# Side-chain swaps in a minibinder against a kinase

The target is a kinase, or possibly one domain of it, with this sequence: MSAPKPRIAAPNASLAGHLLDQYAGRIARSRRPYIIGVSGLQGSGKSTLAREMKVQAEGRGWPTEVLSLDDFYYSRSDRELMAQQIHPLLRTRGVPGTHEIELLLSVLAALPQASDKLHVAWPHFDKGRDTRMPPSRWPRVTRPPKLVIVEGWALGIRPQPQVALDEPVNRLEREEDADGSWRHWVNKQLRGYQPLWRKFDALIVLQAPNWDVVRRWRGETEEELLARHAPLAMDAASMERFLQHFERLSRHALATLPALADSVVEYDDDRHMTGLTHS

The starting minibinder has this sequence: MSERERLYKKAIDSLSKEPTDQEALKIFIFIFKNFEKFTEKEQQQFYAFYVQAVESSDLSPEEKKELKDAFKEGAKDSKAFKGVREMQKIFGKN

A model of the two together, with the target as the first chain:
Amino acid sequence: MSAPKPRIAAPNASLAGHLLDQYAGRIARSRRPYIIGVSGLQGSGKSTLAREMKVQAEGRGWPTEVLSLDDFYYSRSDRELMAQQIHPLLRTRGVPGTHEIELLLSVLAALPQASDKLHVAWPHFDKGRDTRMPPSRWPRVTRPPKLVIVEGWALGIRPQPQVALDEPVNRLEREEDADGSWRHWVNKQLRGYQPLWRKFDALIVLQAPNWDVVRRWRGETEEELLARHAPLAMDAASMERFLQHFERLSRHALATLPALADSVVEYDDDRHMTGLTHS
Amino acid sequence: MSERERLYKKAIDSLSKEPTDQEALKIFIFIFKNFEKFTEKEQQQFYAFYVQAVESSDLSPEEKKELKDAFKEGAKDSKAFKGVREMQKIFGKN
């Protein structure tokens, strides 16, 4: 008999308010859209926090937009081509190299030009269909935002030294990336993400305790999707294989991102906040 | 105002008038012919608007990819004529 599934904990309204209070002076004084990165591994509640921050920022009179890194995944057809031409593991979205980063940078650059007659739109990714929505369904703005929140699962992460990639970290790497060509390619793609990280005026990191907890959090989210009969929800074996795509980078993010952050939110095993530190 | 600032303002004002597909083609031809005169930031802004236009069109997925690739190659090579020719091939049949 298994234990009841815990509810997926989400950051509460007071956390969003505290974070906005921390940055309020800098947001108000900014002559361009102020950009906050919210970094959180899978299942951490990063999207929920970003949405709550948007709601509260708009209540303060700051037009705010949330851009999810996930919305910039290449389409299924583009990733199928990448799988054929580069490495079969690139069929699965998520790792560095599967986002159209140049487009995200271009959207950020274009936001100050938004007007009623010149909309700025960006992709919306349908995770249930594993591809981009048609442009008629893309989010857009009709005026420059005061605050932009970019959220993603490993914002700020830096490439690792090549020697750190020598040994496989899991079955996926041993069996499907035995020569290491996939993980080296992914690591190299992070070079193209650094210009995006440099656009953040502040970086907030949602710090999970360890990788095993992140695996559990993401697994709980997928069990909920299965219960709701979502079209592309994964069974347990498929979920384990999926998570192995991210293990190396997730462990690296857990070890290195707190030192790069302007704010660190620490969580226990059950997603309860146990600390908030500002640098 | 400098020549670059005038060209940039002209491009943005034209894009702000909700152009038809043919009008948009002419605006992006103008942008590509002057591409090297714009700053990198301005070039990035134009890419966002270009992608919006290309993806919203009724072009095939293959044609959309060709247009996006042509933009990227033109920006890297400073050979705006390739982007112009690809756009004219796809949009210029009318």

Every structure and outcome here is a computed prediction, and none comes from measurement.

1. Is there any binding benefit from A48V, which enlarges an alanine in the binder's third helix that rests on the target's Ser106? Yes, a predicted benefit, and this variant becomes the best design so far. Val48 keeps that contact, adds a hydrogen bond from its backbone to Ser106, and reaches the target's Leu103 and Val107. The binder's Gln44 and Val51 also gain packing. Valine's two extra methyl groups probably fill hydrophobic space that alanine leaves empty.

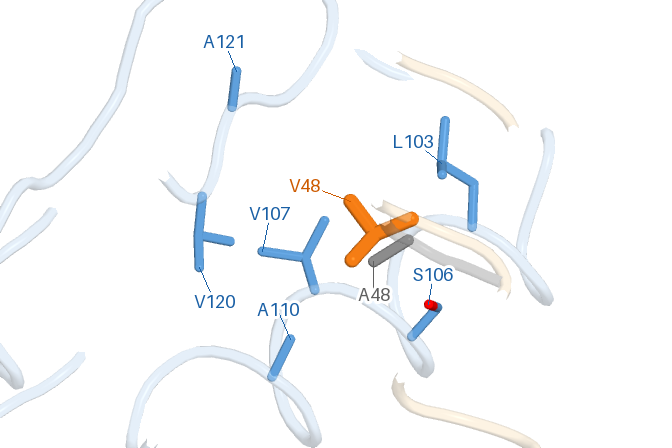
A48V beside target residues Leu103, Ser106 and Val107, with the old side chain gray, the new one orange and the target's residues blue. These views use one predicted model apiece and draw its polar contacts as dashes; the text counts only contacts that most of the models share.

2. Suppose the best design so far acquires F49Y, adding a hydroxyl to a third-helix ring that lies against the target's Ala110, Leu118 and Val120. Which way would binding move? Probably nowhere; the prediction stays about flat, and Phe49 is kept. Tyr49 holds on to Leu118 alone, and the binder's Gln45 loses its hydrogen bond to the backbone of the target's Ala109. This nonpolar patch seems to offer a hydroxyl nothing useful.

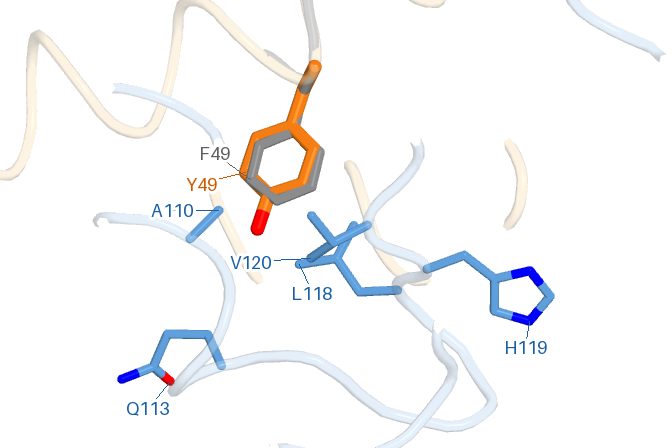
F49Y with target residues Ala110, Leu118 and Val120.

3. The binder's Lys41, in the third helix, only grazes the target's Ala109. Would you regret ordering K41E? No, it improves predicted binding and is carried forward. Glu41 is just as loosely in touch with Ala109, but elsewhere the binder's Lys72 gains a salt bridge to the target's Glu100. Local contacts do not explain the gain, though reversing the charge may improve the longer-range electrostatic match.

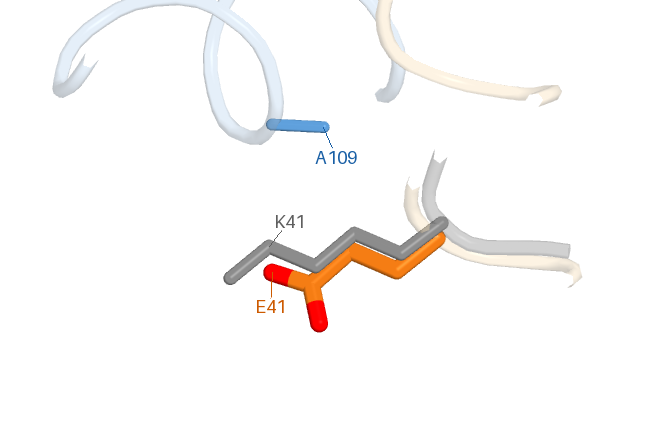
K41E next to the target's Ala109.

4. What verdict would you give S16Y together with K72H? The binder's first-helix Ser16 brushes the target's Lys117 and Leu118, while its fourth-helix Lys72 pairs with the target's Glu100 and leans on Glu102. The verdict is strongly unfavourable: predicted binding falls steeply, and neither swap is kept. The variant cannot be placed reliably on the target. Tyrosine may be too bulky, or the shorter, mostly neutral histidine may forfeit the salt bridge, but their effects cannot be separated.

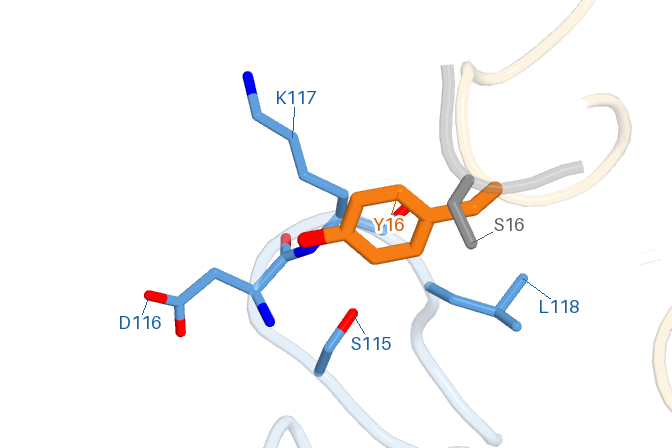
S16Y near the target's Lys117 and Leu118, with the variant laid onto the earlier design's pose.

5. What is the effect of F49L, which replaces the binder's ring on the target's Ala110, Leu118 and Val120 with a smaller hydrophobic group? Negative, by a large predicted margin, so Phe49 stays. Leu49 reaches only Leu118, and the binder shifts. Its Asp13 finds a salt bridge to the target's Lys117, but its Gln44 and Gln45 lose earlier hydrogen bonds. Since tyrosine is tolerated with similarly reduced contacts, the size and flatness of a ring may be what keeps the helix seated.

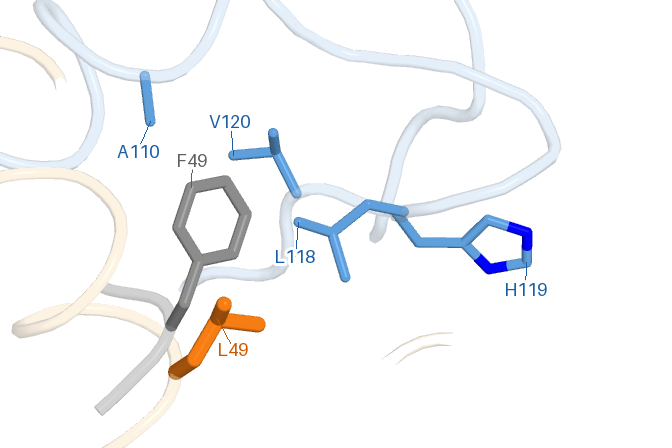
F49L among the target's Ala110, Leu118 and Val120.

6. Tyr47, in the binder's third helix, hydrogen-bonds to the target's Glu100 and lies across Glu102, Leu103 and Ser106. Does Y47R bring any benefit? None; it is a severe predicted liability and is dropped. Arg47 makes only glancing contact with Ser106 and pairs with neither glutamate, while the binder's Val48 loses its Leu103 contact and its backbone hydrogen bond. A positive charge near acidic residues apparently cannot replace the ring's broad packing surface.

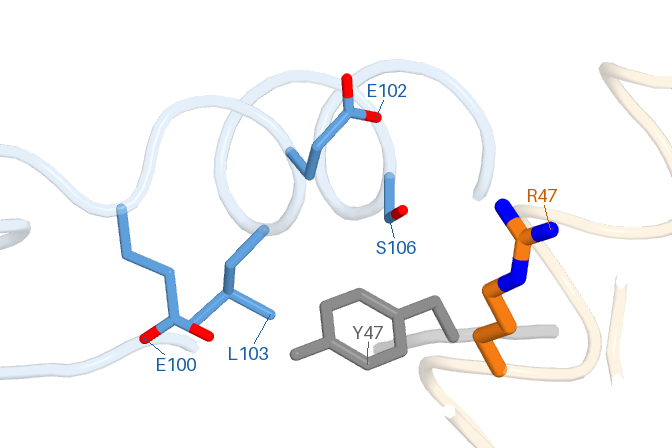
Y47R with the target's Glu100, Glu102, Leu103 and Ser106.

7. The binder's third-helix Gln44 sits against the target's Leu105 and Ala109, and its backbone hydrogen-bonds to Ser106. If the best design so far takes on I at this position, as Q44I, where does binding go? Most likely far downward, according to the prediction, and the swap is discarded. No dependable bound arrangement emerges, so there are no new contacts to inspect. Isoleucine branches right beside the backbone, which may be awkward where two helices approach closely.

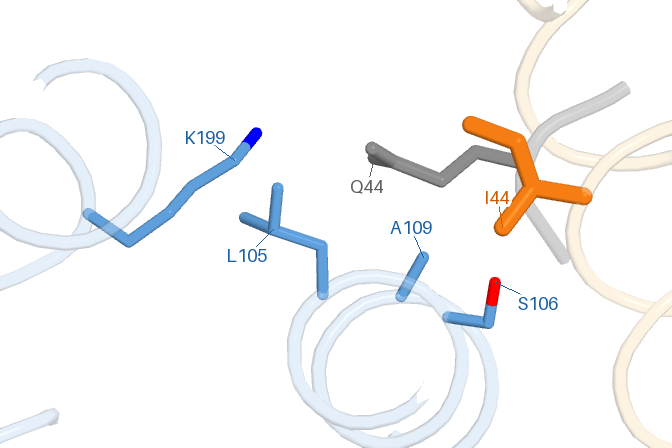
Q44I facing target residues Leu105, Ser106 and Ala109.

8. Would you regret ordering Y8F with K72R, given that the binder's first-helix Tyr8 hydrogen-bonds to the target's Gln113 and its Lys72 contacts the target's Glu100 and Glu102? Not really; predicted binding is about unchanged, though neither swap is adopted. Arg72 preserves both the salt bridge and the packing. Phe8 lacks the hydroxyl and only skims Gln113, but the binder's Ile12 now touches that residue and its Gln45 redirects a hydrogen bond there, which may compensate.

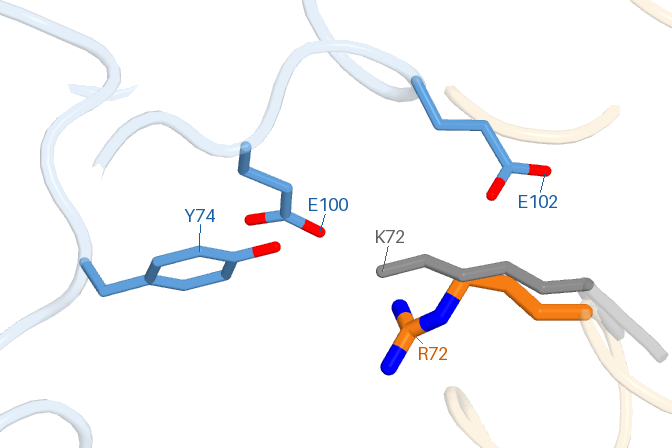
K72R alongside the target's Tyr74, Glu100 and Glu102.

9. How would you judge I12R combined with Y47D? The binder's first-helix Ile12 lightly meets the target's Gln113 and Leu118, and its Tyr47 spans the target's Glu100, Glu102, Leu103 and Ser106. The pair is very unfavourable, with far weaker predicted binding, and is left behind. The model finds no trustworthy placement. Aspartate removes the ring and brings negative charge toward two glutamates, a plausible cause, although Arg12 could also contribute.

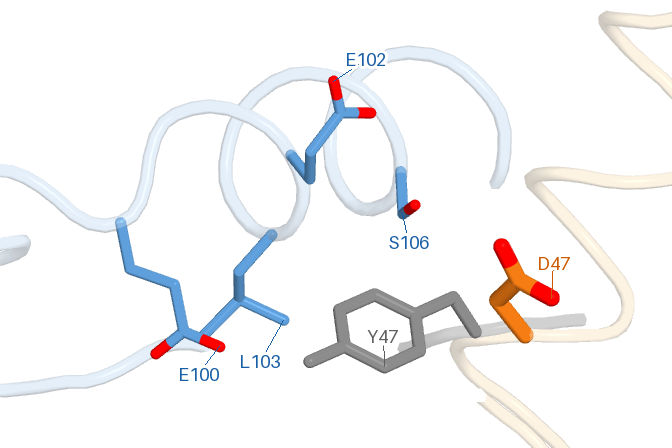
Y47D shown against target residues Glu100, Glu102, Leu103 and Ser106.

10. Which word describes Y8E plus Q44E, replacing the binder's tyrosine that bonds to the target's Gln113 and its glutamine that meets the target's Leu105, Ser106 and Ala109? Negative, and heavily so in the prediction; both swaps are rejected. The binder's position becomes uncertain. Glutamate is shaped much like glutamine, so partly burying a charge beside nonpolar residues may be costly, but losing the ring at position 8 could matter too.

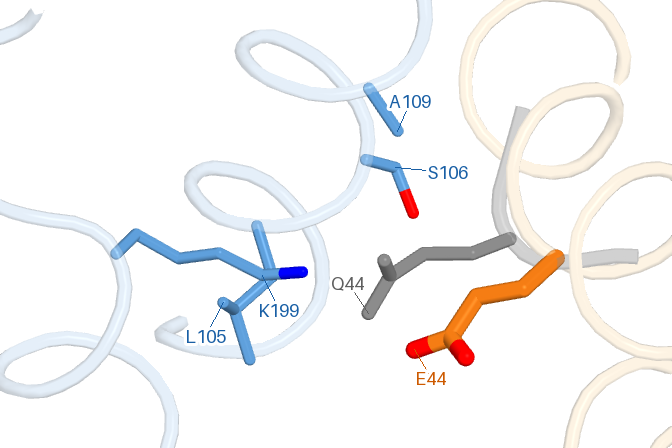
Q44E near the target's Leu105, Ser106, Ala109 and Lys199.

11. Is anything gained from Q45R, where the binder's third-helix glutamine touches the target's Ala109 and Ala110 and hydrogen-bonds to the Ala109 backbone? No real benefit or harm is predicted, so Gln45 remains. Arg45 makes the same hydrogen bond and trades Ala110 for the target's Gln113, while the binder's Ser16 settles against the target's Lys117. Either long hydrogen-bond donor seems able to do this job.

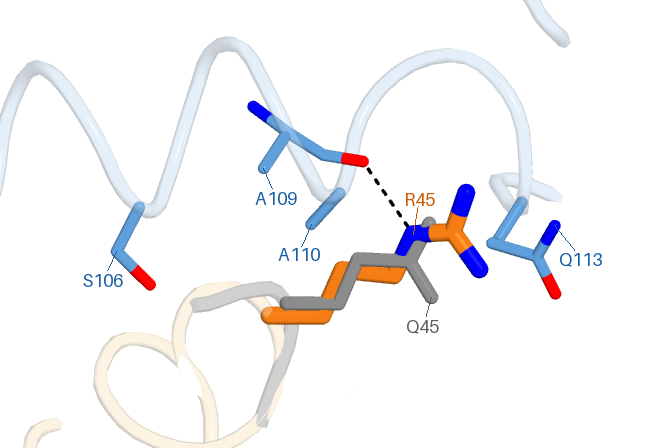
Q45R with target residues Ala109, Ala110 and Gln113.

12. Imagine adding Q44D and K72Y, changing the binder's glutamine beside the target's Leu105, Ser106 and Ala109 and its lysine beside the target's Glu100 and Glu102. In which direction would binding move? Sharply downward, the prediction says, and the pair is set aside. There is no reliable complex to examine. A short, charged aspartate may suit this helical contact poorly, and tyrosine cannot form lysine's salt bridge, but neither swap is tested alone.

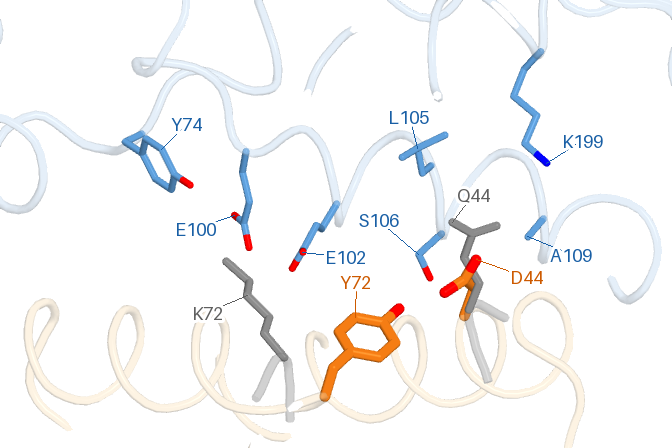
Q44D and K72Y laid onto the earlier design's pose, with the target's Glu100, Glu102, Leu105, Ser106 and Ala109.

13. Is Q44L with G92S an order you would regret? The binder's Gln44 contacts the target's Leu105, Ser106 and Ala109, whereas its fifth-helix Gly92 has no lasting target contact. No, predicted binding improves greatly, and both swaps join the best design so far. Leu44 presses on Ser106 and keeps the backbone hydrogen bond; Ser92 finds no regular partner. The binder's Glu41 now meets Ala109 and forms a salt bridge with the target's Lys199, while its Lys72 loses the bridge to the target's Glu100. The binder's Lys68 also no longer lies near the like-charged target residue Arg132. Leucine favours helices and branches farther out than isoleucine, so it may seat better, though Ser92 could share the credit by steadying its own helix.

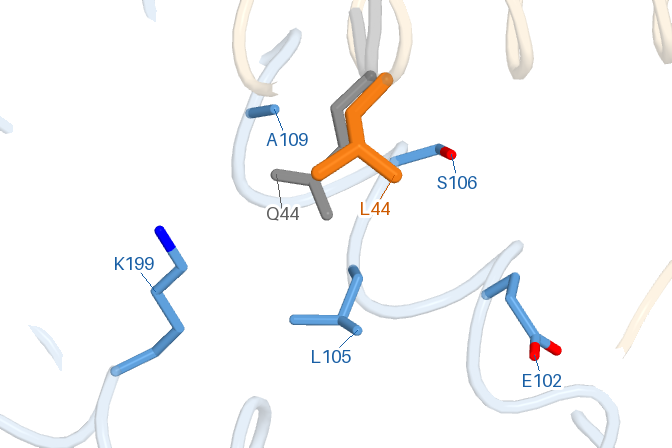
Q44L beside the target's Leu105, Ser106, Ala109 and Lys199.

14. The binder's Leu44 rests on the target's Ser106, and its fifth-helix Phe91 nestles among the target's Tyr74, Asp78, Leu81 and Met82. What is your verdict on L44A with F91T? Highly unfavourable; computed binding drops a long way, and neither is retained. Ala44 still touches Ser106 but loses the backbone hydrogen bond, and Thr91 makes no consistent contact. The binder shifts, and its Glu41 parts from the target's Lys199. Trimming two separate supports at once probably loosens the fit.

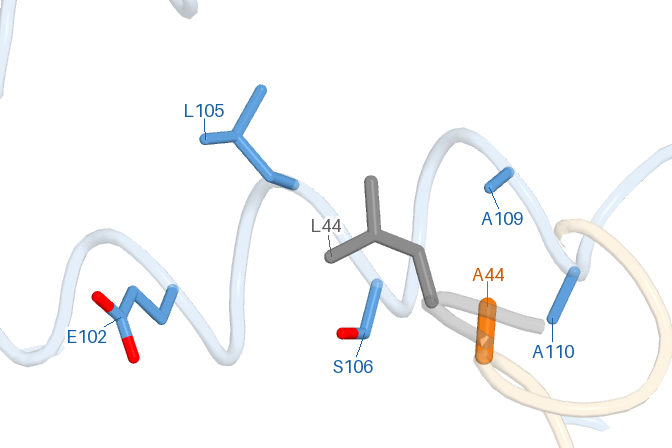
L44A with target residues Leu105, Ser106 and Ala109.

15. What do Y8F and F91Q do, when they remove the binder's hydroxyl bonded to the target's Gln113 and its ring on the target's Tyr74, Asp78, Leu81 and Met82? Neutral is the prediction, and the best design so far stands. Phe8 hardly reaches Gln113, which the binder's Ile12 and Gln45 again take up. Gln91 hydrogen-bonds to Asp78, and the backbone of the binder's Gly83 bonds to the target's Glu102. These polar contacts may offset the lost packing.

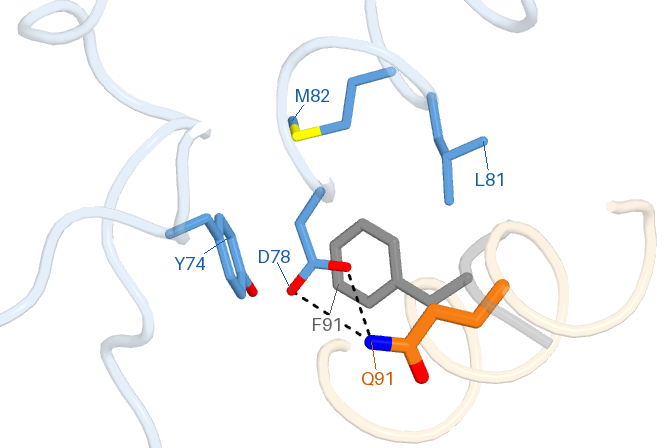
F91Q among the target's Tyr74, Asp78, Leu81 and Met82.

16. Does binding benefit from E55Y, at a third-helix binder position lying against the target's Pro135 and Trp138? The prediction shows little benefit or harm, so Glu55 is kept. Tyr55 touches the same two residues and adds no new partner. Aromatic rings often pair well with proline and tryptophan, but glutamate's carbon chain may already supply the useful contact here.

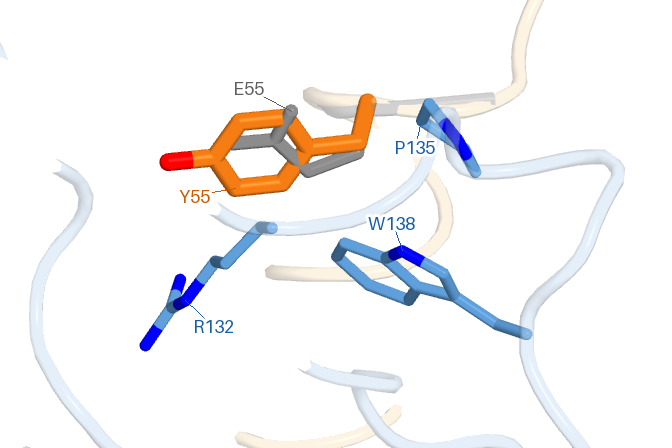
E55Y next to target residues Arg132, Pro135 and Trp138.

17. If the best design so far acquires S16A, at the first-helix serine that skims the target's Lys117 and Leu118, which way does binding move? Probably nowhere; it is predicted to stay level, and Ser16 remains. Ala16 rests on Leu118. Farther away, the binder's Ile90 gains contact with the target's Met82 as its Asn94 leaves the target's Leu81. These changes appear too small to matter.

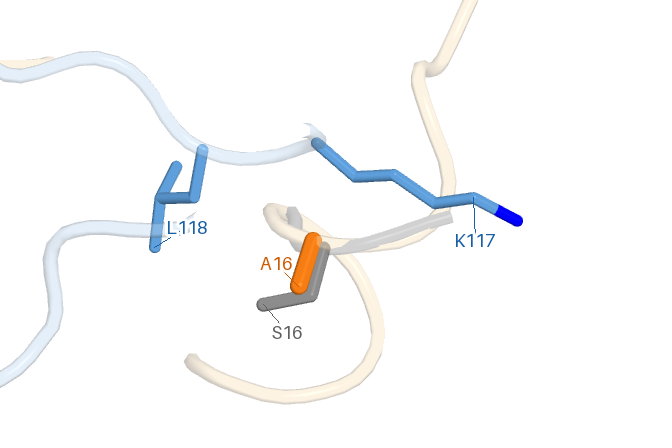
S16A beside the target's Lys117 and Leu118.

The best design overall carries K41E, Q44L, A48V and G92S. Its interface is modelled with confidence, and it is predicted to bind far better than the starting design.

Its sequence is: MSERERLYKKAIDSLSKEPTDQEALKIFIFIFKNFEKFTEEEQLQFYVFYVQAVESSDLSPEEKKELKDAFKEGAKDSKAFKGVREMQKIFSKN

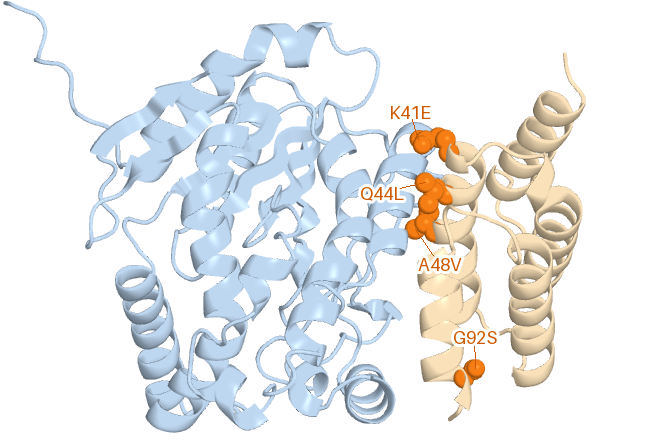
The whole final complex, with the target pale blue, the binder pale orange and the side chains that differ from the start as orange spheres.

What does this target want from a binder? The predictions favour a third helix fitted closely along the target's Leu103, Ser106 and Ala109. Valine serves better than alanine at binder position 48. Leucine is the best residue seen at 44, although its gain comes together with Ser92. Aromatic rings are favoured at 47, where tyrosine covers the target's Leu103 and Ser106, and at 49, where phenylalanine spans the target's Ala110, Leu118 and Val120 and tyrosine is tolerated.

Around this core, the predictions favour glutamate over lysine at binder position 41, near the target's Lys199, and accept glutamine or arginine as the donor at 45. The binder's Gln52 bonds to the backbone of the target's Ala121 but is never varied. The edges of the binder allow some freedom: Ala16, Tyr55, and Phe8 paired with either Arg72 or Gln91 leave predicted binding about the same.

The clearest swaps to avoid are Q44I, Y47R and F49L, each of which sharply lowers predicted binding alone. Acidic residues at 8, 44 or 47, Arg12, Tyr16, histidine or tyrosine at 72, and Ala44 with Thr91 also appear in much poorer variants, but those binder swaps come in pairs, so their individual costs remain uncertain.